# Nanobody replacements against a Listeria DUF5776 protein

The target is the DUF5776 domain-containing protein from Listeria monocytogenes.

Target sequence, possibly a single domain: TLLAKLKAGKPHTPASKNTYYTENPGKIKTLVQCDLYNSVDFTASHKTGGTYPSGTIFTIAGMAKTKGGTPRLKTKSGYFLTANKKFVKKI

Starting nanobody, numbered sequentially along the chain: QVQLVESGGGLVQAGGSLRLSCAASGSISHIDSMGWYRQAPGKQRELVAAIDEDGTKGYADSVKGRFTLSRDNAKNTVYLQMNSLKPEDTAVYYCNVDSGGNYWGQGTQVTVSS

Folding the sequences together gives this model.
């Protein structure tokens, strides 16, 4: 299925640099409403860092990855944010 | 080797609803994200809604609360449910799949009359 194909290569497939920031972008501005999570795994139970409108600026302290290799941005506050370039933009 | 077929566009009165669908076929080994963009005459193509491989969704501010992106695992299809349509939603809507490169559908026209 399409969902299965969305997940199929994750354990052995590197995340695309076209899709995700893979190196610390320094600062980003959100392009859509974004949530902050206390884990690299973006489940509802981990959504504890608040919800922020588009145009919000975050300073990025570092990079992290899920078990499947999906990049995440670690904000200065220690919460995790999507690294997807459709959702955040380096400034 | 990816084919994307959009359907569900059309003419609708303001306040109405439409449901767009995008069926993907062909050889896809990995998808980073997929979603919908739109382009109105004289404007740049803009993101409407997208979902990445872990299920995280994002919506443009102009459609948040009115549009809902969903998937049907059995049909390899994603849907954009568009409620409370406004004339400013008039555009060609394009399905997009990102799998190391961008794949685009041919587009489906949505026209919202006042």
């Amino acid at each position: 299925t399409l969902l299965a194909k969305l997940k199929a290569g994750k354990p052995h497939t590197p995340a695309s640099k076209n899709t995700y920031y893979t190196e610390n972008p320094g600062k980003i501005k959100t392009l859509v409403q974004c949530d902050l999570y206390n884990s690299v795994d973006f489940t509802a139970s981990h959504k504890t860092g608040g919800t922020y409108p588009s145009g919000t600026i975050f300073t990025i302290a570092g990079m992290a990855k899920t078990k499947g290799g999906t990049p995440r941005l670690k904000t200065k506050s220690g919460y995790f944010l999507t690294a997807n370039k459709k959702f955040v933009k380096k400034i | 080797q990816v084919q994307l077929v959009e359907s569900g566009g059309g003419l609708v009165q303001a306040g109405g609803s439409l449901r767009l669908s995008c069926a993907a076929s062909g050889s896809i080994s990995h998808i980073d994200s997929m979603g919908w963009y739109r382009q109105a005459p004289g404007k740049q193509r803009e993101l409407v809604a997208a979902i990445d491989e872990d299920g995280t969704k994002g919506y443009a501010d102009s459609v948040k609360g009115r549009f809902t992106l969903s998937r049907d695992n059995a049909k390899n299809t994603v849907y954009l449910q568009m409620n409370s349509l406004k004339p400013e939603d008039t555009a060609v809507y394009y399905c997009n799949v990102d799998s190391g490169g961008n794949y685009w559908g041919q587009g489906t026209q949505v026209t919202v009359s006042s």

All structures and binding effects here are model predictions, so experiments could tell a different story.

## Serine 29 to glutamine

With serine 29 changed to glutamine in the nanobody's CDR1, predicted affinity decreases. Ser29 only grazes target Ala8, and the model cannot place the candidate reliably, so the contacts do not explain the loss. The starting design remains the baseline.

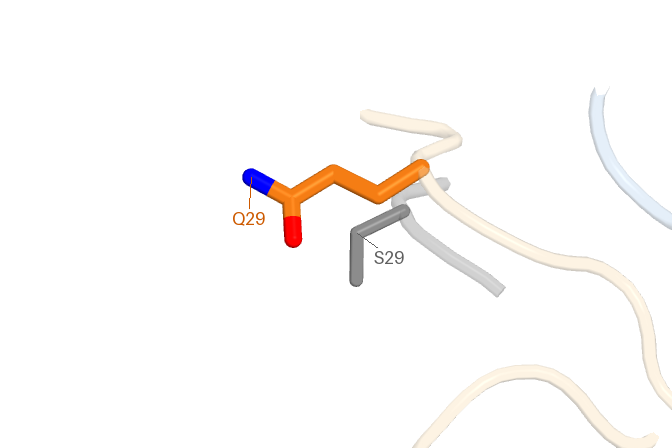
Serine 29 to glutamine is overlaid on the earlier pose, with the old side chain gray and the new one orange; target residues, blue in close-ups, are too distant to appear. Throughout, dashed lines are the polar contacts of just the one model drawn; some don't hold up in repeat predictions, and the text doesn't count them.

## Serine 29 to methionine and histidine 30 to isoleucine

Pairing serine 29 to methionine with histidine 30 to isoleucine is predicted to impair binding. Baseline His30 rests against target Thr13, a contact that a branched aliphatic group may not reproduce. The candidate has no dependable pose, and neither replacement can be blamed alone.

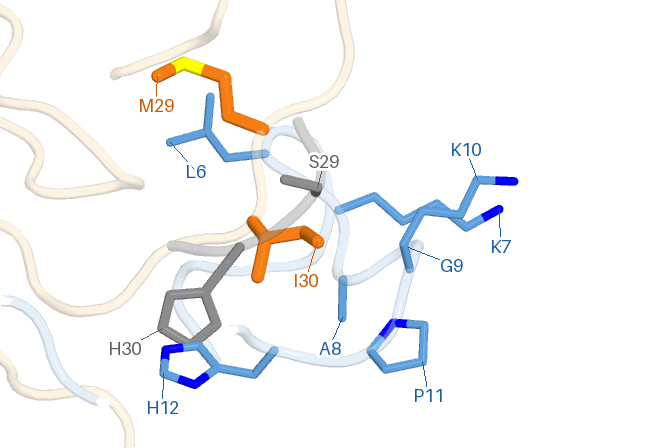
Serine 29 to methionine and histidine 30 to isoleucine, beside target Leu6 through His12.

## Alanine 50 to threonine

Changing alanine 50 to threonine in CDR2 makes the nanobody far less likely to bind, by the model. The alanine methyl lies against target Phe87. Threonine adds a branch and a hydroxyl, which may crowd that nonpolar ring, though there is no reliable new pose to confirm it.

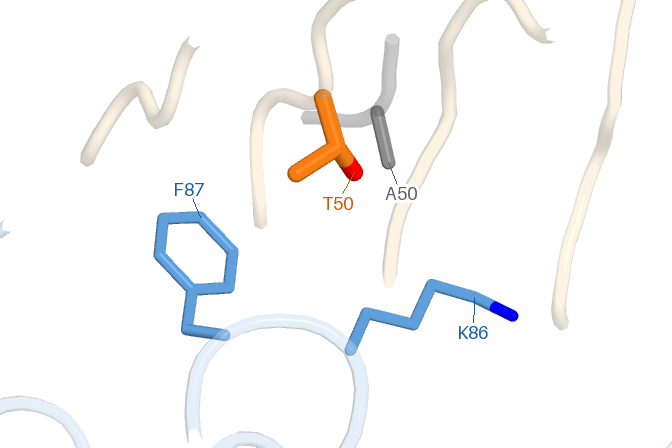
Alanine 50 to threonine, with target Lys86 and Phe87.

## Threonine 56 to proline and serine 99 to glycine

The candidate combining threonine 56 to proline with serine 99 to glycine is predicted to bind more tightly. In CDR2, Thr56 only brushes target Phe42 and Phe87, whereas Pro56 settles against Phe42, a natural partner for its nonpolar ring. In CDR3, Ser99 has no lasting contact, while Gly99 lightly meets target Ser16 and Thr19.

Hydrogen bonds also appear from binder Asp32 to the target's Ser16 backbone and from binder Asp52 to target Asn84. In exchange, binder Asn73 leaves target Leu3, and binder Gly100 loses its backbone bond to target Asn18. Either replacement could account for the gain, and both enter the baseline.

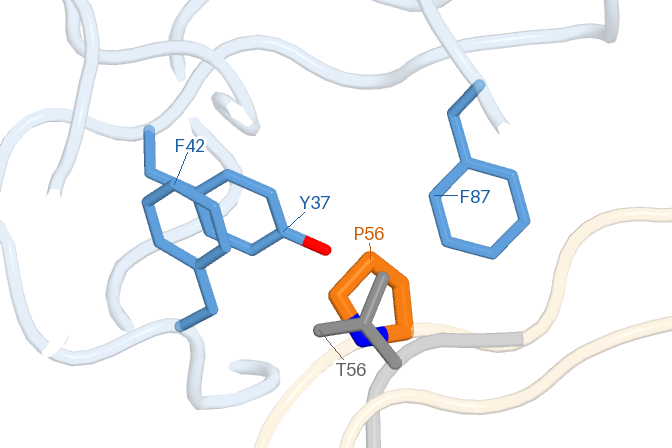
Threonine 56 to proline, near target Tyr37, Phe42 and Phe87.

## Glycine 58 to serine

Computed binding goes down sharply when glycine 58 changes to serine. This CDR2 glycine sits just within reach of target Val32 and Phe87. The candidate's placement is uncertain, but there may be too little room for a side chain, or the backbone may need glycine's freedom.

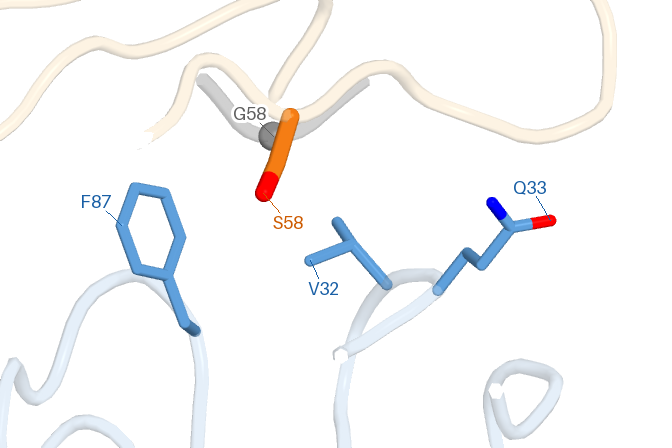
Glycine 58 to serine, with target Val32, Gln33 and Phe87.

## Aspartate 32 to valine

With aspartate 32 changed to valine in CDR1, the nanobody is predicted to bind more weakly. Asp32 hydrogen-bonds to the target's Ser16 backbone and lies against its Thr19 and Tyr20. Valine contacts target His12 and Thr19, but its side chain cannot hydrogen-bond, and binder His30 also leaves target Thr13. Nonpolar contact seems a poor substitute here.

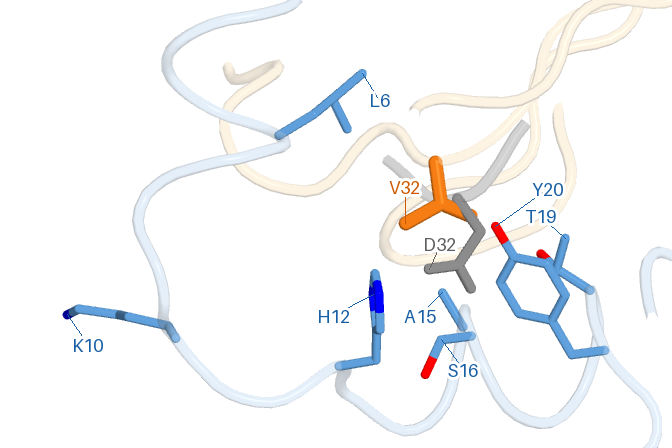
Aspartate 32 to valine, among target His12, Ser16, Thr19 and Tyr20.

## Glycine 99 to leucine

Taking glycine 99 to leucine decreases predicted affinity greatly. Glycine's light contacts with target Ser16 and Thr19 disappear, and leucine finds no steady partner. Binder His30, Asp32 and Asn96 lose their links to target Thr13, Ser16 and Lys86, respectively. New hydrogen bonds from the binder's Gly100 backbone to target Asn18 and from binder Asn102 to target Lys86 apparently cannot compensate.

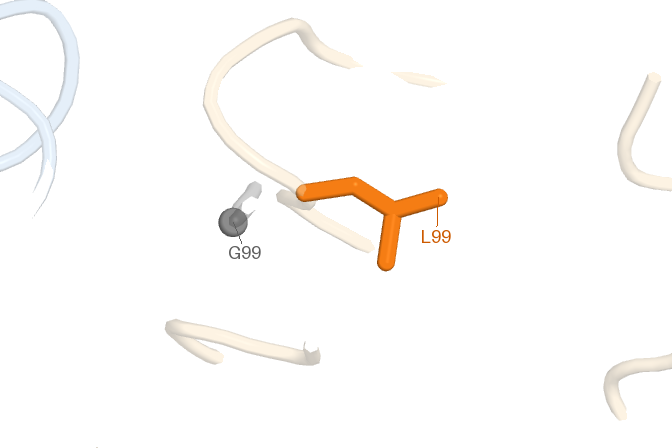
Glycine 99 to leucine, with no target residue near enough to draw.

## Glycine 99 to tyrosine

Glycine 99 to tyrosine is predicted to impair binding severely. The ring makes no persistent contact, and again binder His30 parts from target Thr13 while binder Asp32 loses its bond to target Ser16. Together with leucine, this suggests that bulk here disturbs how CDR1 sits on the target.

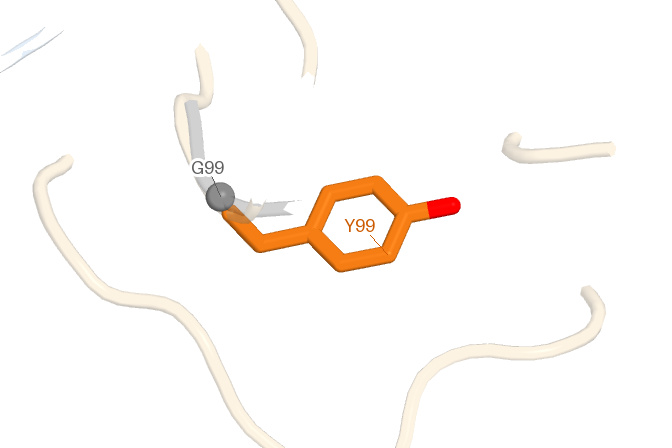
Glycine 99 to tyrosine, with no target residue in drawing range.

## Aspartate 52 to leucine

Computed binding goes down for aspartate 52 to leucine. This CDR2 aspartate leans on target Tyr20 and hydrogen-bonds to both Tyr20 and Asn84. Leucine instead touches target Asn84 and Phe87 in a shifted pose, where binder His30, Asp32 and Tyr37 lose their links to target Thr13, Ser16 and Lys86, respectively. The two side chains are similar in shape, so the carboxylate's hydrogen bonds probably matter.

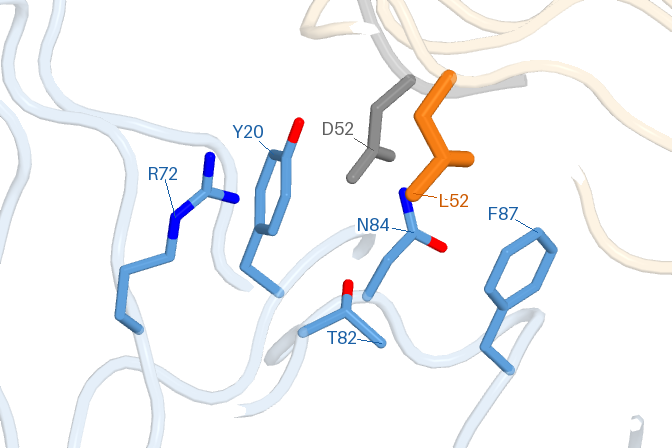
Aspartate 52 to leucine, with target Tyr20, Asn84 and Phe87.

## Serine 33 to glycine

The candidate with serine 33 changed to glycine is much less likely to bind, by the model. Ser33 makes only glancing contact with target Thr19, Asn84 and Lys86, which hardly explains so large a loss. Glycine might loosen CDR1, but no trustworthy pose emerges to check that.

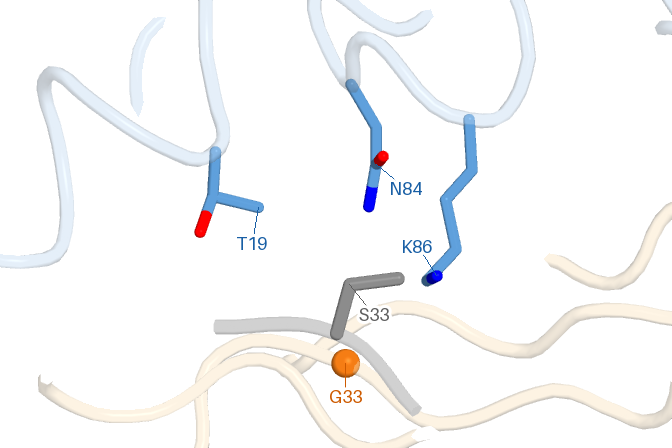
Serine 33 to glycine, beside target Thr19, Asn84 and Lys86.

## Glycine 58 to aspartate

Predicted affinity decreases steeply with glycine 58 to aspartate. The model finds no settled arrangement, but in the baseline pose this would put both bulk and charge beside the target's nonpolar Val32 and Phe87.

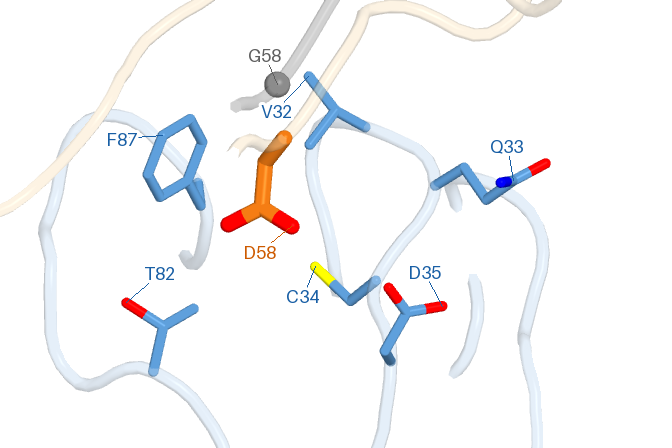
Glycine 58 to aspartate, near target Val32, Gln33, Asp35 and Phe87.

## Glycine 58 to isoleucine

With glycine 58 changed to isoleucine, the nanobody is predicted to bind far more weakly. A hydrophobic group might seem suited to target Val32 and Phe87, yet the pose is again unresolved. Polar, charged and nonpolar replacements all lose heavily, pointing to limited space or backbone geometry.

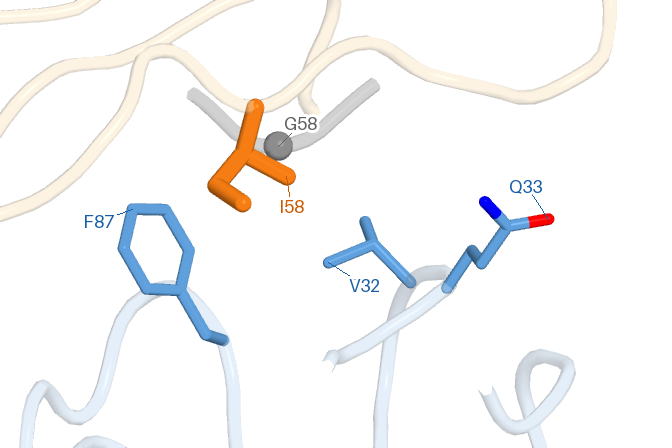
Glycine 58 to isoleucine, beside target Val32, Gln33 and Phe87.

## Alanine 50 to valine and aspartate 98 to glycine

Combining alanine 50 to valine with aspartate 98 to glycine sends computed binding far down. In the baseline, Ala50 fits against target Lys86 and Phe87, while Asp98 touches target Thr19 and forms a salt bridge with Lys86. The candidate cannot be placed reliably and the two effects cannot be separated, though valine branches just as threonine does.

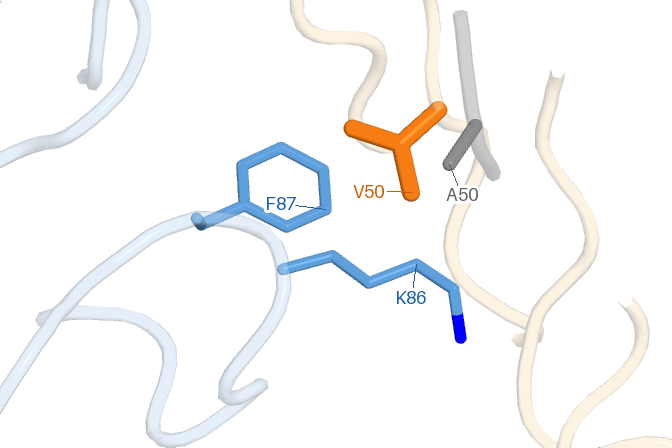
Alanine 50 to valine, with target Lys86 and Phe87.

## Histidine 30 to serine and aspartate 52 to leucine

Histidine 30 to serine plus aspartate 52 to leucine is predicted to impair binding greatly. The pair removes the ring that meets target Thr13 and the carboxylate that bonds to target Tyr20 and Asn84, leaving no convincing pose. The loss exceeds that of Leu52 alone, suggesting that Ser30 adds a cost in this setting.

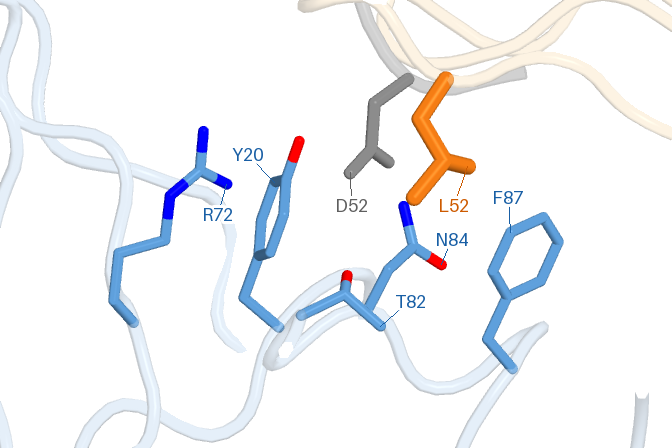
Aspartate 52 to leucine, among target Tyr20, Arg72, Asn84 and Phe87.

## Serine 33 to threonine and asparagine 96 to glycine

By the model, serine 33 to threonine with asparagine 96 to glycine makes binding far less likely. Glycine removes the CDR3 amide that hydrogen-bonds to target Lys86, while threonine adds a methyl near target Thr19, Asn84 and Lys86. Either could disturb the lysine's surroundings, but the new pose is too uncertain to say.

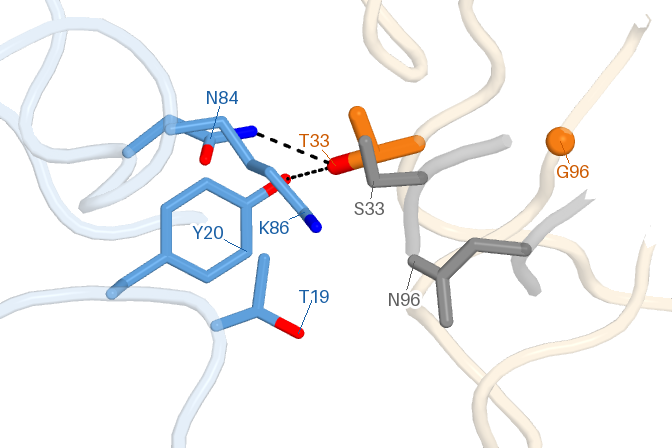
Serine 33 to threonine and asparagine 96 to glycine, with target Thr19, Tyr20, Asn84 and Lys86.

## Aspartate 98 to serine

Predicted affinity increases when aspartate 98 changes to serine. The salt bridge to target Lys86 gives way to hydrogen bonds with target Thr19 and Lys86, plus contact with Asn18. Binder Asn96 now also rests against Lys86, and target Asn18 gains a backbone hydrogen bond from binder Gly99 and contact with binder Asn102. Binder Asp32 loses its bond to target Ser16.

The smaller side chain may let CDR3 sit closer, with a broader polar network outweighing the charge pair. Ser98 joins the baseline.

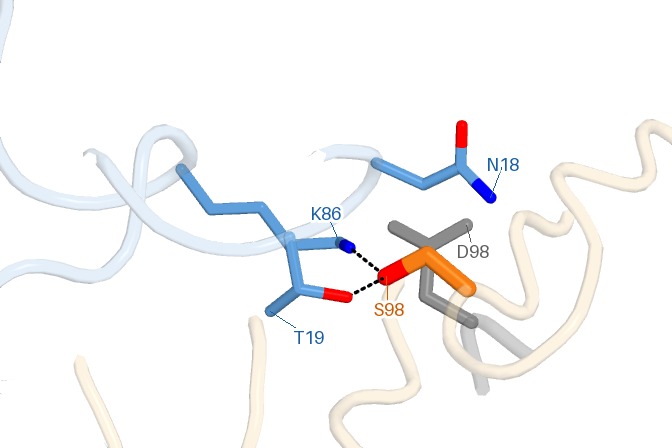
Aspartate 98 to serine, with target Asn18, Thr19 and Lys86.

## Glutamate 53 to methionine

Glutamate 53 to methionine in CDR2 is predicted to improve binding. Although Glu53 reaches target Lys10, Tyr20 and Thr70 in the starting design, it has no stable partner in the current baseline, and neither does methionine. Binder Leu47 also loses contact with target Lys86, so the contacts leave the gain unexplained. Met53 is carried forward.

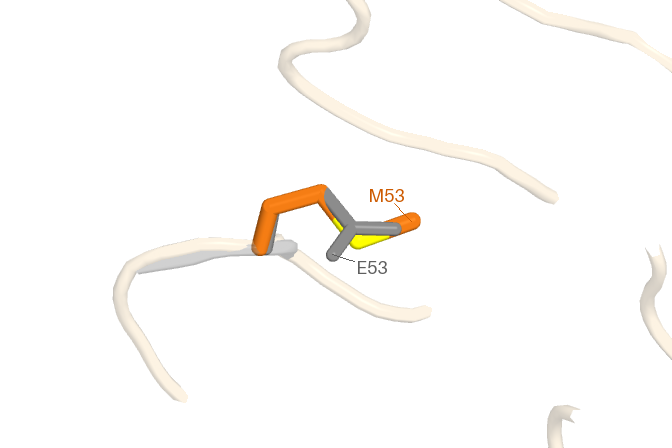
Glutamate 53 to methionine, with no target residue close enough to show.

## Glycine 100 to phenylalanine

Computed binding is essentially unchanged by glycine 100 to phenylalanine. Gly100 in CDR3 skims target Asn18, whereas Phe100 bonds to it through the backbone and lies against target Leu2. Binder Leu47 also regains target Lys86. The added contacts bring no clear predicted benefit, so the baseline keeps glycine.

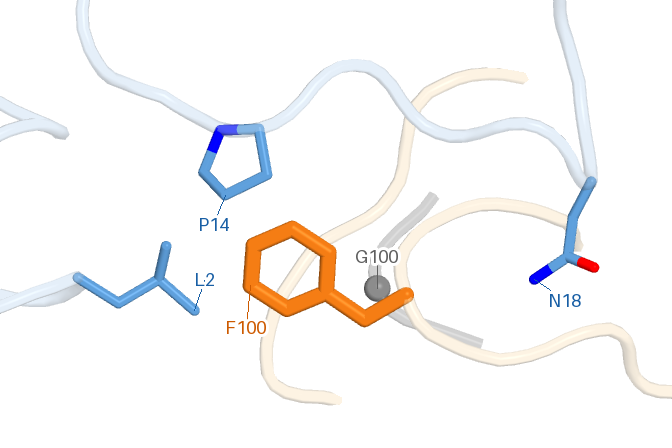
Glycine 100 to phenylalanine, near target Leu2, Pro14 and Asn18.

## The resulting design and what the target wants

The best design carries threonine 56 to proline, serine 99 to glycine, aspartate 98 to serine and glutamate 53 to methionine. It is predicted to bind far more tightly than the starting nanobody.

Final sequence: QVQLVESGGGLVQAGGSLRLSCAASGSISHIDSMGWYRQAPGKQRELVAAIDMDGPKGYADSVKGRFTLSRDNAKNTVYLQMNSLKPEDTAVYYCNVSGGGNYWGQGTQVTVSS

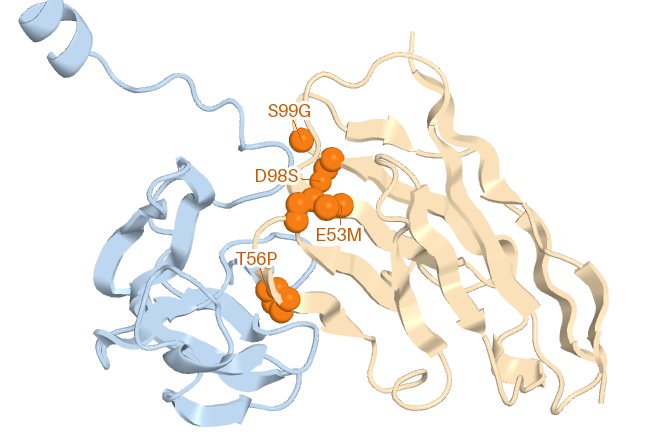
The final complex, with the target pale blue, the binder pale orange and side chains that differ from the start as orange spheres.

The predictions favor short polar side chains at the center of the interface. Binder Asp32 and Asp52 engage the target's Thr19, Tyr20 and Asn84 patch, while binder Ser33, Asn96 and Ser98 surround target Lys86. At position 98, neutral serine is preferred to aspartate despite the nearby positive charge. Binder Asp54, Asp61 and Lys64 add polar links to target Arg72, Ser54 and Gln33, respectively, though no candidate tests them.

Near target Phe87, the model favors the binder's small Ala50 and Gly58. It also favors Pro56, against target Phe42, together with Gly99, and it prefers Met53 for reasons the contacts do not reveal. The predictions argue against branching at binder position 50, any of the tested side chains at 58, bulk at 99, and hydrophobic replacements for the hydrogen-bonding aspartates at 32 and 52.